Substitutions in a minibinder against barrier-to-autointegration factor

The target is barrier-to-autointegration factor: MSSTSQKHRDFVAEPMGEKPVGSLAGIGDVLGRKLEEKGFDKAYVVLGQFLVLRKDEELFREWLKETCGANAKQSRDCSGCLREWCDAFL

The starting binder is: SRRERLKELIREAVELLKRLGIIPPGDERFSDEAVERRADELAAGLSDEEVDEDIRGEEEIVEELRAR

Structure prediction before any mutation:
Amino acid sequence: MSSTSQKHRDFVAEPMGEKPVGSLAGIGDVLGRKLEEKGFDKAYVVLGQFLVLRKDEELFREWLKETCGANAKQSRDCSGCLREWCDAFL
Amino acid sequence: SRRERLKELIREAVELLKRLGIIPPGDERFSDEAVERRADELAAGLSDEEVDEDIRGEEEIVEELRAR
Repeated sequence: MSSTSQKHRDFVAEPMGEKPVGSLAGIGDVLGRKLEEKGFDKAYVVLGQFLVLRKDEELFREWLKETCGANAKQSRDCSGCLREWCDAFL
Repeated sequence: SRRERLKELIREAVELLKRLGIIPPGDERFSDEAVERRADELAAGLSDEEVDEDIRGEEEIVEELRAR
């Protein structure tokens, strides 16, 4: 079983509300600033993108890599975080 | 057309997210114009076969959101 970060567990423990994009697992200060520069400042904006891509984690991870330069681990952490949040609250 | 169907589903999903309170209704990144532009860009980049897959995926998302 993969090790799930505390950041991941914190994010999926409650509705995301107006949390900043940096609250997502895999998204630290550097990636968060790049996402903010492109208009993705809140986690819910990134969720909207995830759902436009039909919750297809591979398509989402490619978009994330192209948009903010996430590496394979960072993009997997982020997509898994969003998928688990959706499973719990959607 | 299937591309118009896909765009309709994307618009409905966003509207449901607004009604569920997941997306603030006044956020300009999810305005009708912004959603339409994003949906057009997605549809334009897909083959007919890819659009059919996206329609099925979006229908599932919309159904799940409606059940909330």

All structures and binding outcomes here are computed predictions, not measurements.

1. Binder R38, in helix 2, only grazes target Q49. Does R38P give better predicted affinity than the starting design has? Result: No, poorer affinity, so R38 stays. The mutant cannot be placed reliably on the target. Proline lacks a backbone amide hydrogen and probably disturbs the helix.

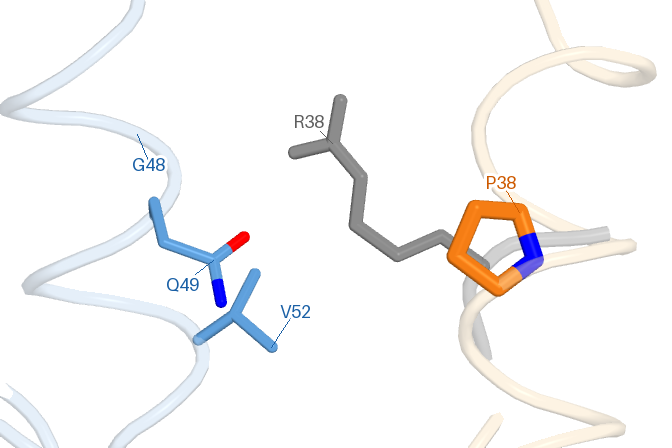
R38P overlaid on the earlier design's pose, with the old side chain gray, the new one orange, and target G48, Q49 and V52 blue. Throughout, dashed lines are the polar contacts of just the one model drawn; some don't hold up in repeat predictions, and the text doesn't count them.

2. Binder R38 still lies at the edge of target Q49. Is predicted binding better after R38Q, or not? Result: Better, yes, and this mutant becomes the best design so far. Glutamine brushes target Q49 and V52. It suits a helix and removes a positive charge, but such faint contacts do not explain the gain.

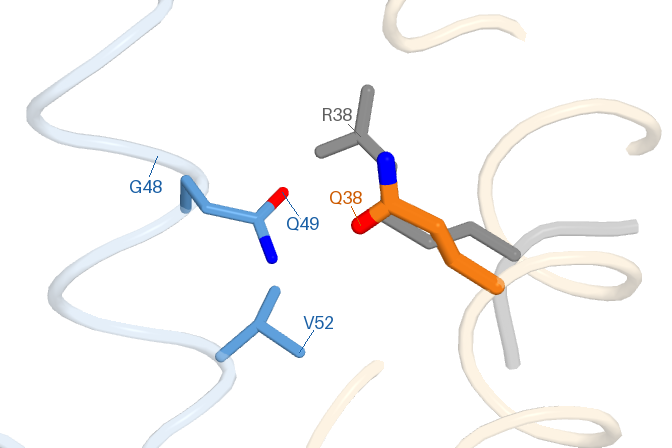
R38Q with target G48, Q49 and V52.

3. Binder E58, in helix 3, grazes target L51, V52 and R54, while the binder's terminal R68 rests against target L90 and hydrogen-bonds to its backbone. Does the E58F, R68K mutant outperform the best design so far at modelled binding? Result: No, they perform alike, and neither substitution is kept. F58 lies against target L51 and V52, but K68 meets target L90 without the hydrogen bond, and binder I10 leaves target V52. Gains and losses may cancel.

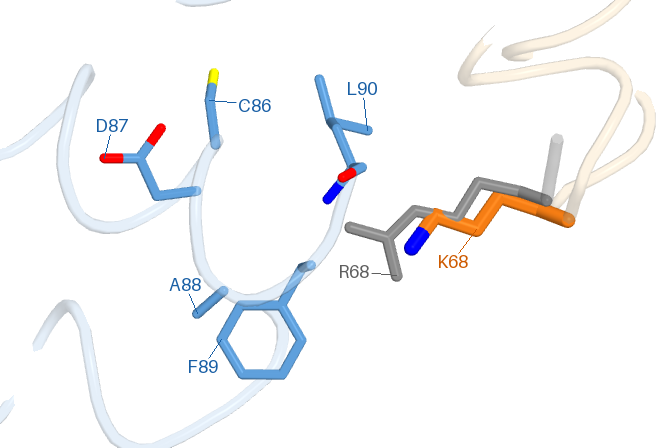
R68K with target residues C86 to L90.

4. In helix 3, binder D54 skims target R54 and L59, and binder E58 skims target L51, V52 and R54. Are D54E and E58Q together expected to increase affinity? Result: No; about the same affinity is expected, and both are set aside. Q58 hydrogen-bonds to the backbone of target L51, while binder E54 finds no lasting partner. An added hydrogen bond may do little more than replace one made with water.

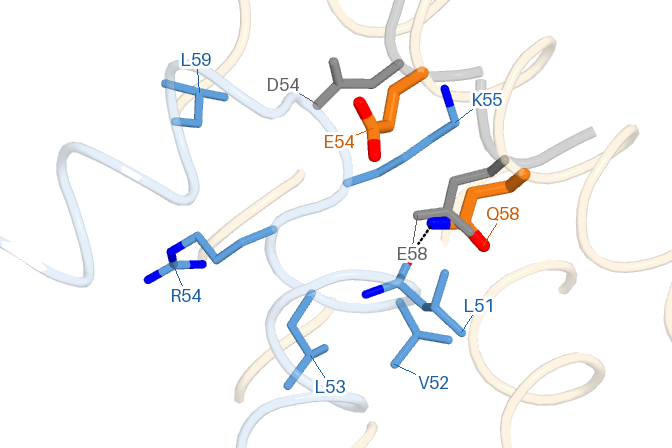
D54E and E58Q with target L51, V52, R54 and L59.

5. Binder L17, in helix 1, sits against target L51. Does L17F improve predicted binding, or is it a liability? Result: It's a liability, and L17 stays. No dependable bound arrangement emerges. Phenylalanine is also hydrophobic, so the likely difficulty is fitting a broad, rigid ring where leucine fits.

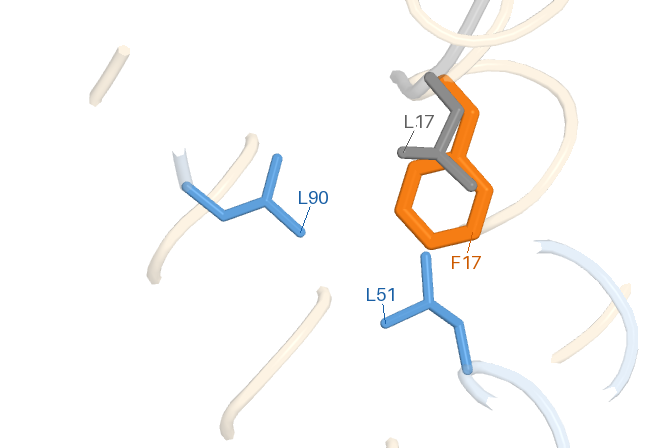
L17F with target L51 and L90.

6. Binder V14, in helix 1, has no consistent target contact, and binder D54 only brushes target R54 and L59. Up, down, or flat: how does the V14F, D54Q mutant affect predicted binding? Result: Up, by a large margin, and both substitutions join R38Q in the best design so far. F14 reaches target G48 and V52. Binder Q54 hydrogen-bonds to the target's V52 backbone and to target R54, which it also lies against. Binder E53 gains a salt bridge to target R54, while binder I10 and R29 lose their packing against target V52 and V45, respectively. The ring plausibly fills space over the glycine while glutamine supplies longer polar reach, but their contributions cannot be separated.

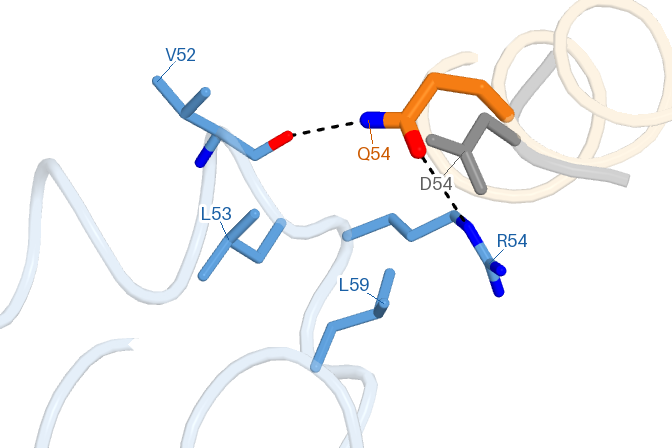
D54Q with target V52, L53, R54 and L59.

7. In the binder's loop after helix 1, D27 presses against and hydrogen-bonds to target Y44, and F30 covers target Y44 and V45. Do D27T and F30L give better predicted affinity than the best design so far has? Result: No, far poorer affinity, and both are dropped. The mutant's placement is uncertain. Losing the carboxylate, the aromatic ring or both may loosen the loop's hold on target Y44.

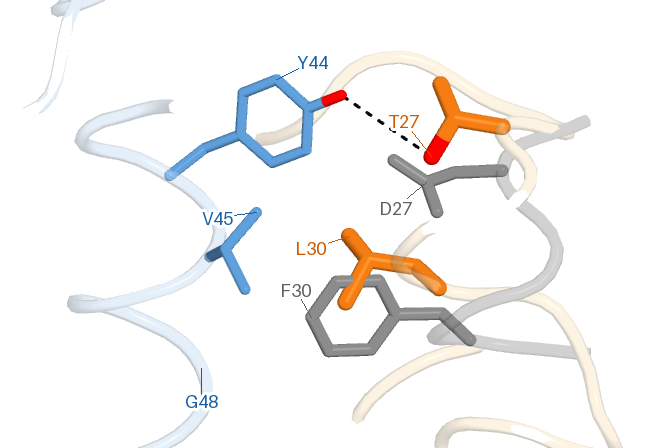
D27T and F30L with target Y44, V45 and G48.

8. Binder L65, late in helix 3, leans on target L90. Is modelled binding better after L65V, or not? Result: Not. It's far worse, and L65 stays. V65 makes no lasting target contact, and binder E64 loses its salt bridge to target K55, although binder R29 regains target V45. Valine is probably too short to reach, and its branching is less favorable in a helix.

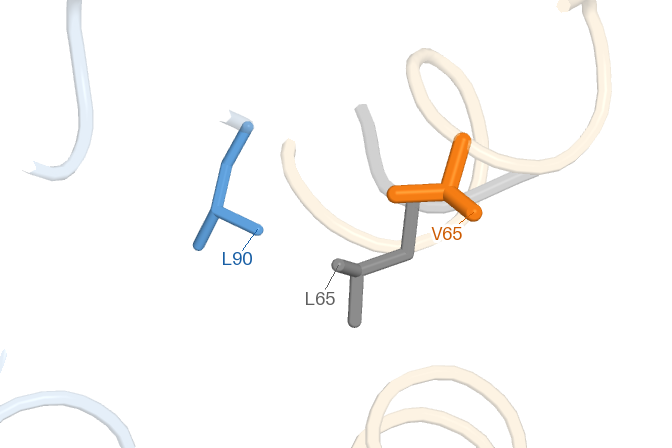
L65V with target L90.

9. Binder E64, in helix 3, forms a salt bridge with target K55. Does the E64D mutant outperform the best design so far at predicted binding? Result: No, it underperforms badly and is discarded. D64 scarcely reaches target K55, and renewed contact between binder R29 and target V45 does not compensate. The charge is unchanged, which suggests that the bridge depends on glutamate's extra methylene.

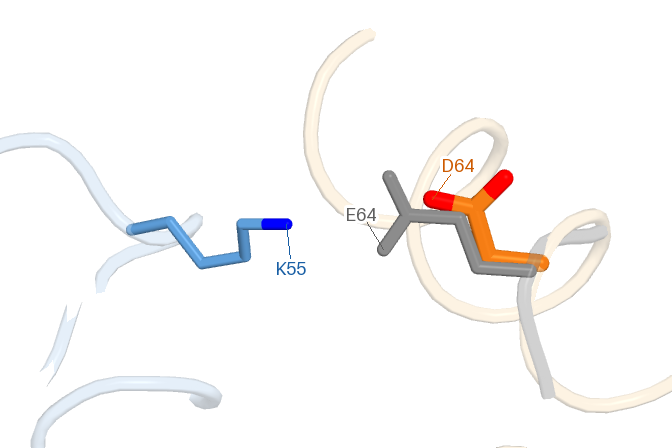
E64D with target K55.

10. Binder loop residue R29 forms a salt bridge with target D41 and hydrogen-bonds to the target's Y44 and G39 backbone. Binder G57, in helix 3, grazes target R54. Are R29W and G57L expected to increase affinity? Result: No; a large decrease is expected, and neither is kept. The complex has no reliable arrangement. Tryptophan cannot supply arginine's charge, and leucine may crowd the space glycine leaves open; either could be responsible.

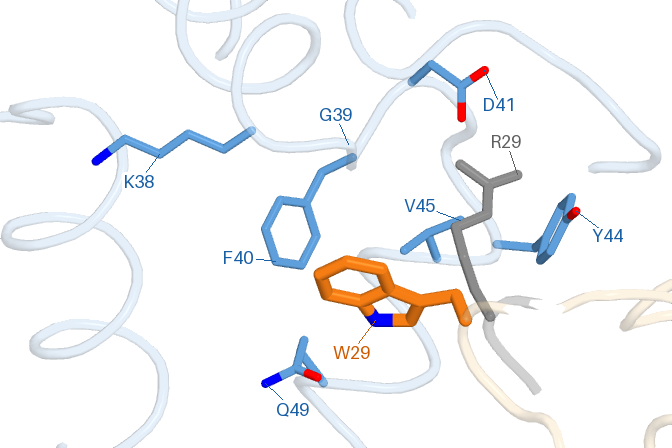
R29W with target G39, D41, Y44 and V45.

11. Binder R29 ties the loop to target G39, D41 and Y44. Does R29V alone improve computed binding, or is it a liability? Result: It's a serious liability, and R29 stays. Valine rests on target V45 but makes none of those polar bonds. Binder E53 also loses its bridge to target R54, and binder R68 its packing against target F89. Hydrophobic contact seems a poor substitute for arginine's polar network.

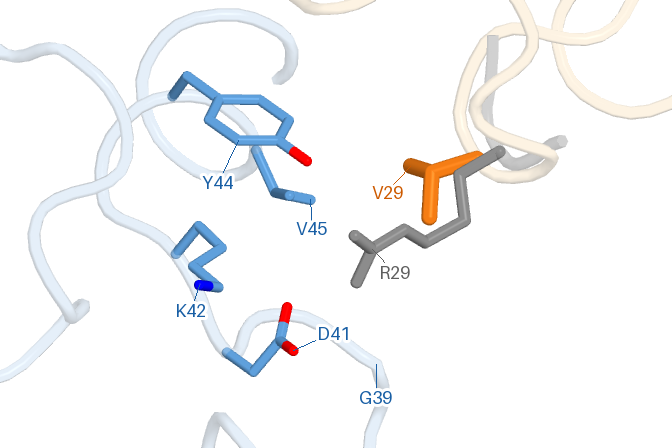
R29V with target G39, D41, Y44 and V45.

12. Binder D27 lies against target Y44 and hydrogen-bonds to it. Up, down, or flat: how does D27S affect predicted binding? Result: Down, sharply, so D27 is retained. Serine hardly meets the tyrosine. Binder R29 picks up target V45 but loses its bonds to target D41 and Y44, suggesting that aspartate both engages the target and helps position the nearby arginine.

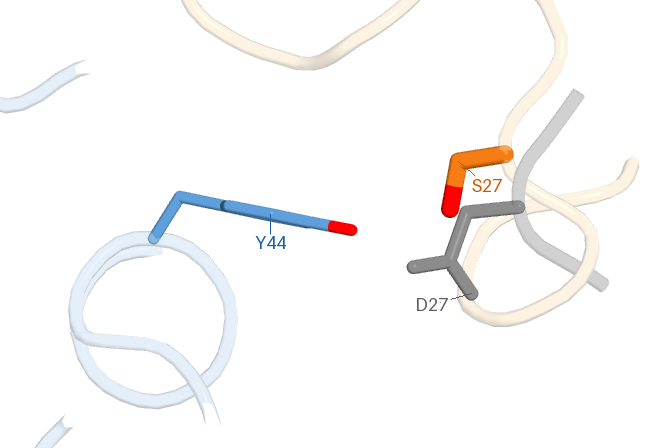
D27S with target Y44.

13. Binder L17 rests on target L51, and binder E58 skims target residues L51 to R54. Do L17Q and E58R give better predicted affinity than the best design so far has? Result: No, much poorer affinity, and both are dropped. No trustworthy placement is found. A polar amide at a hydrophobic contact and a positive charge near target R54 are both plausible causes.

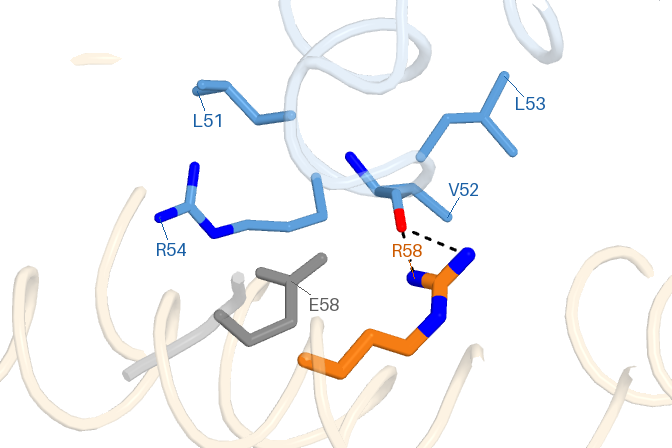
E58R with target L51, V52, L53 and R54.

14. Binder R29 bonds to the target's D41, Y44 and G39 backbone. Is predicted binding better after R29H, or not? Result: Not. It's much worse, and arginine remains. Histidine keeps the backbone bond and meets target V45, but the bonds to target D41 and Y44 disappear. Binder I23 and R68 also stop packing against target Y44 and F89, respectively. Shorter and mostly uncharged, histidine apparently does only part of arginine's job.

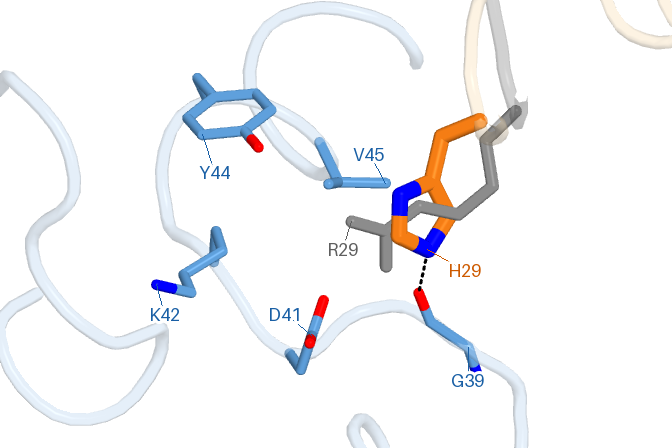
R29H with target G39, D41, Y44 and V45.

15. Binder L65 and R68 both lie against target L90, and R68 also contacts target F89 and hydrogen-bonds to its backbone. Does the L65M, R68M mutant outperform the best design so far at modelled binding? Result: No, it underperforms by a wide margin and is not kept. Both methionines meet target L90, but the F89 contacts vanish, as do the polar bonds from binder E53 and Q54 to target R54. Those losses may explain the drop, though neither substitution can be singled out.

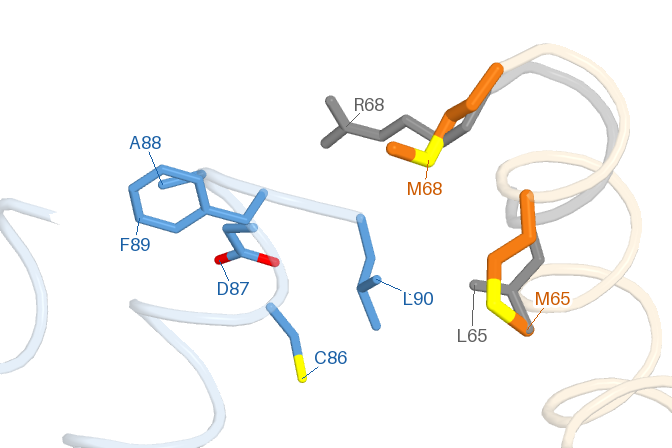
L65M and R68M with target residues C86 to L90.

16. Binder L17 makes a hydrophobic contact with target L51. Is L17E expected to increase affinity? Result: No; a steep decrease is expected, and leucine stays. The mutant has no well-defined position on the target. Burying a carboxylate beside a leucine is probably costly. Together with L17F, this suggests that both shape and hydrophobicity matter here.

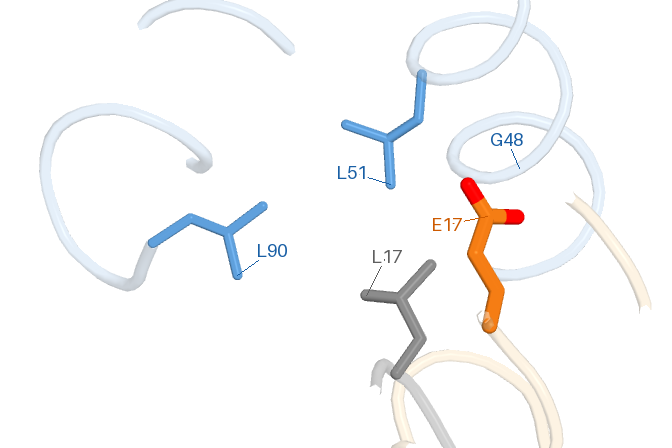
L17E with target G48, L51 and L90.

17. Binder Q54 lies along target R54, hydrogen-bonding to it and to the target's V52 backbone. Does Q54H improve predicted binding, or is it a liability? Result: It improves predicted binding and enters the best design so far. Histidine gives up the hydrogen bond to target R54, keeps the backbone bond, and nestles against target L53 and R54. Binder E58 gains a hydrogen bond to the target's R54 backbone and binder R29 regains target V45, while binder R68 loses its packing against target F89. The flat ring may fit more closely while preserving a useful polar group.

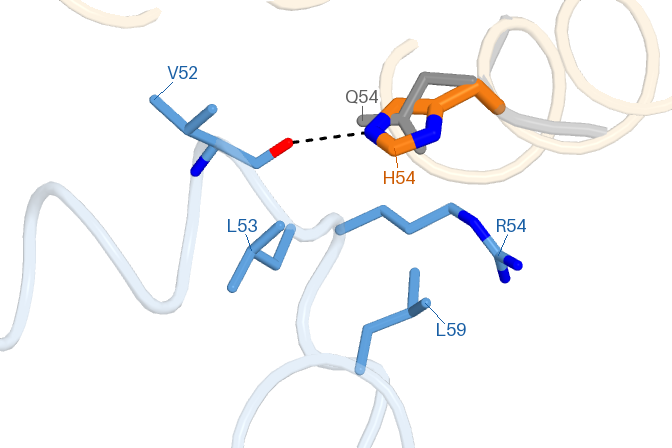
Q54H with target V52, L53, R54 and L59.

18. Binder R29 now rests on target V45 as well as bonding to target G39, D41 and Y44. Up, down, or flat: how does R29P affect computed binding? Result: Down, by a lot, so R29 stays. Proline keeps only the contact with target V45. As with valine and histidine, the missing polar bonds are the likely cause, and proline may also constrain the loop.

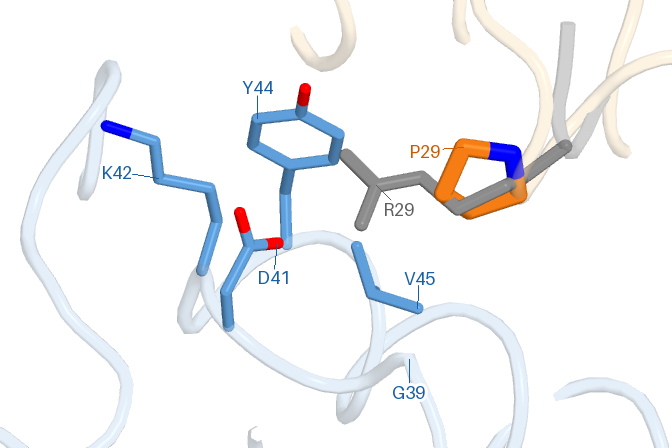
R29P with target G39, D41, Y44 and V45.

19. Binder I61, in helix 3, sits among target L51, R54 and K55. Does I61Y give better predicted affinity than the best design so far has? Result: No, far poorer affinity, and I61 is retained. The bound arrangement becomes uncertain. Tyrosine is probably too bulky for the space between the leucine and the two basic residues.

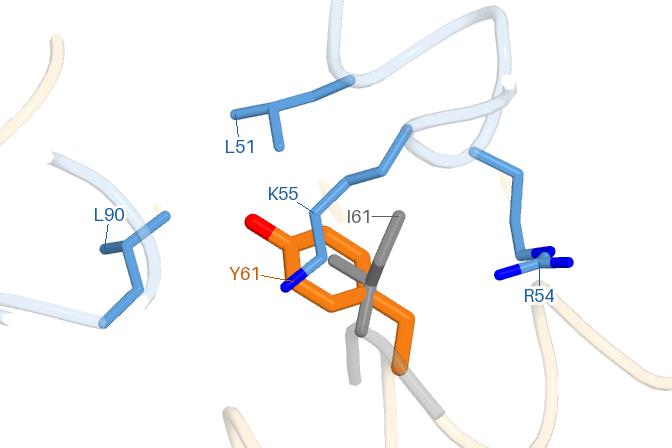
I61Y with target L51, R54, K55 and L90.

The best design overall carries V14F, R38Q and D54H. It is predicted to bind far better than the start, through a confidently modelled interface.

Its sequence is: SRRERLKELIREAFELLKRLGIIPPGDERFSDEAVERQADELAAGLSDEEVDEHIRGEEEIVEELRAR

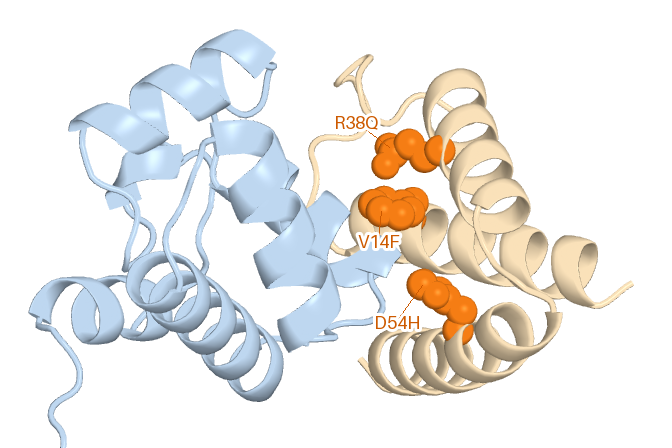
The whole final complex, with the target pale blue, the binder pale orange and the side chains that differ from the start as orange spheres.

The predictions favor a closely fitted hydrophobic center, with binder F14 over target G48 and V52, and binder L17 and I61 against target L51. An aromatic ring suits position 14, although its benefit is seen only alongside D54Q. Positions 17 and 61 favor aliphatic side chains.

Around that center, they favor polar groups with enough reach. In the binder loop, D27 and R29 bond to target Y44, with R29 also engaging target G39 and D41, while binder I23, P24 and F30 surround the tyrosine. Binder position 54 does best with histidine, which bonds to the target's V52 backbone and lies against target L53 and R54. Binder E53 and E64 pair with target R54 and K55, and binder L65 and R68 hold the target's end at F89 and L90.

The predictions argue against replacing binder R29, shortening D27, E64 or L65, adding an aromatic ring at 17 or 61, placing a negative charge at 17, or putting proline at 38 in helix 2.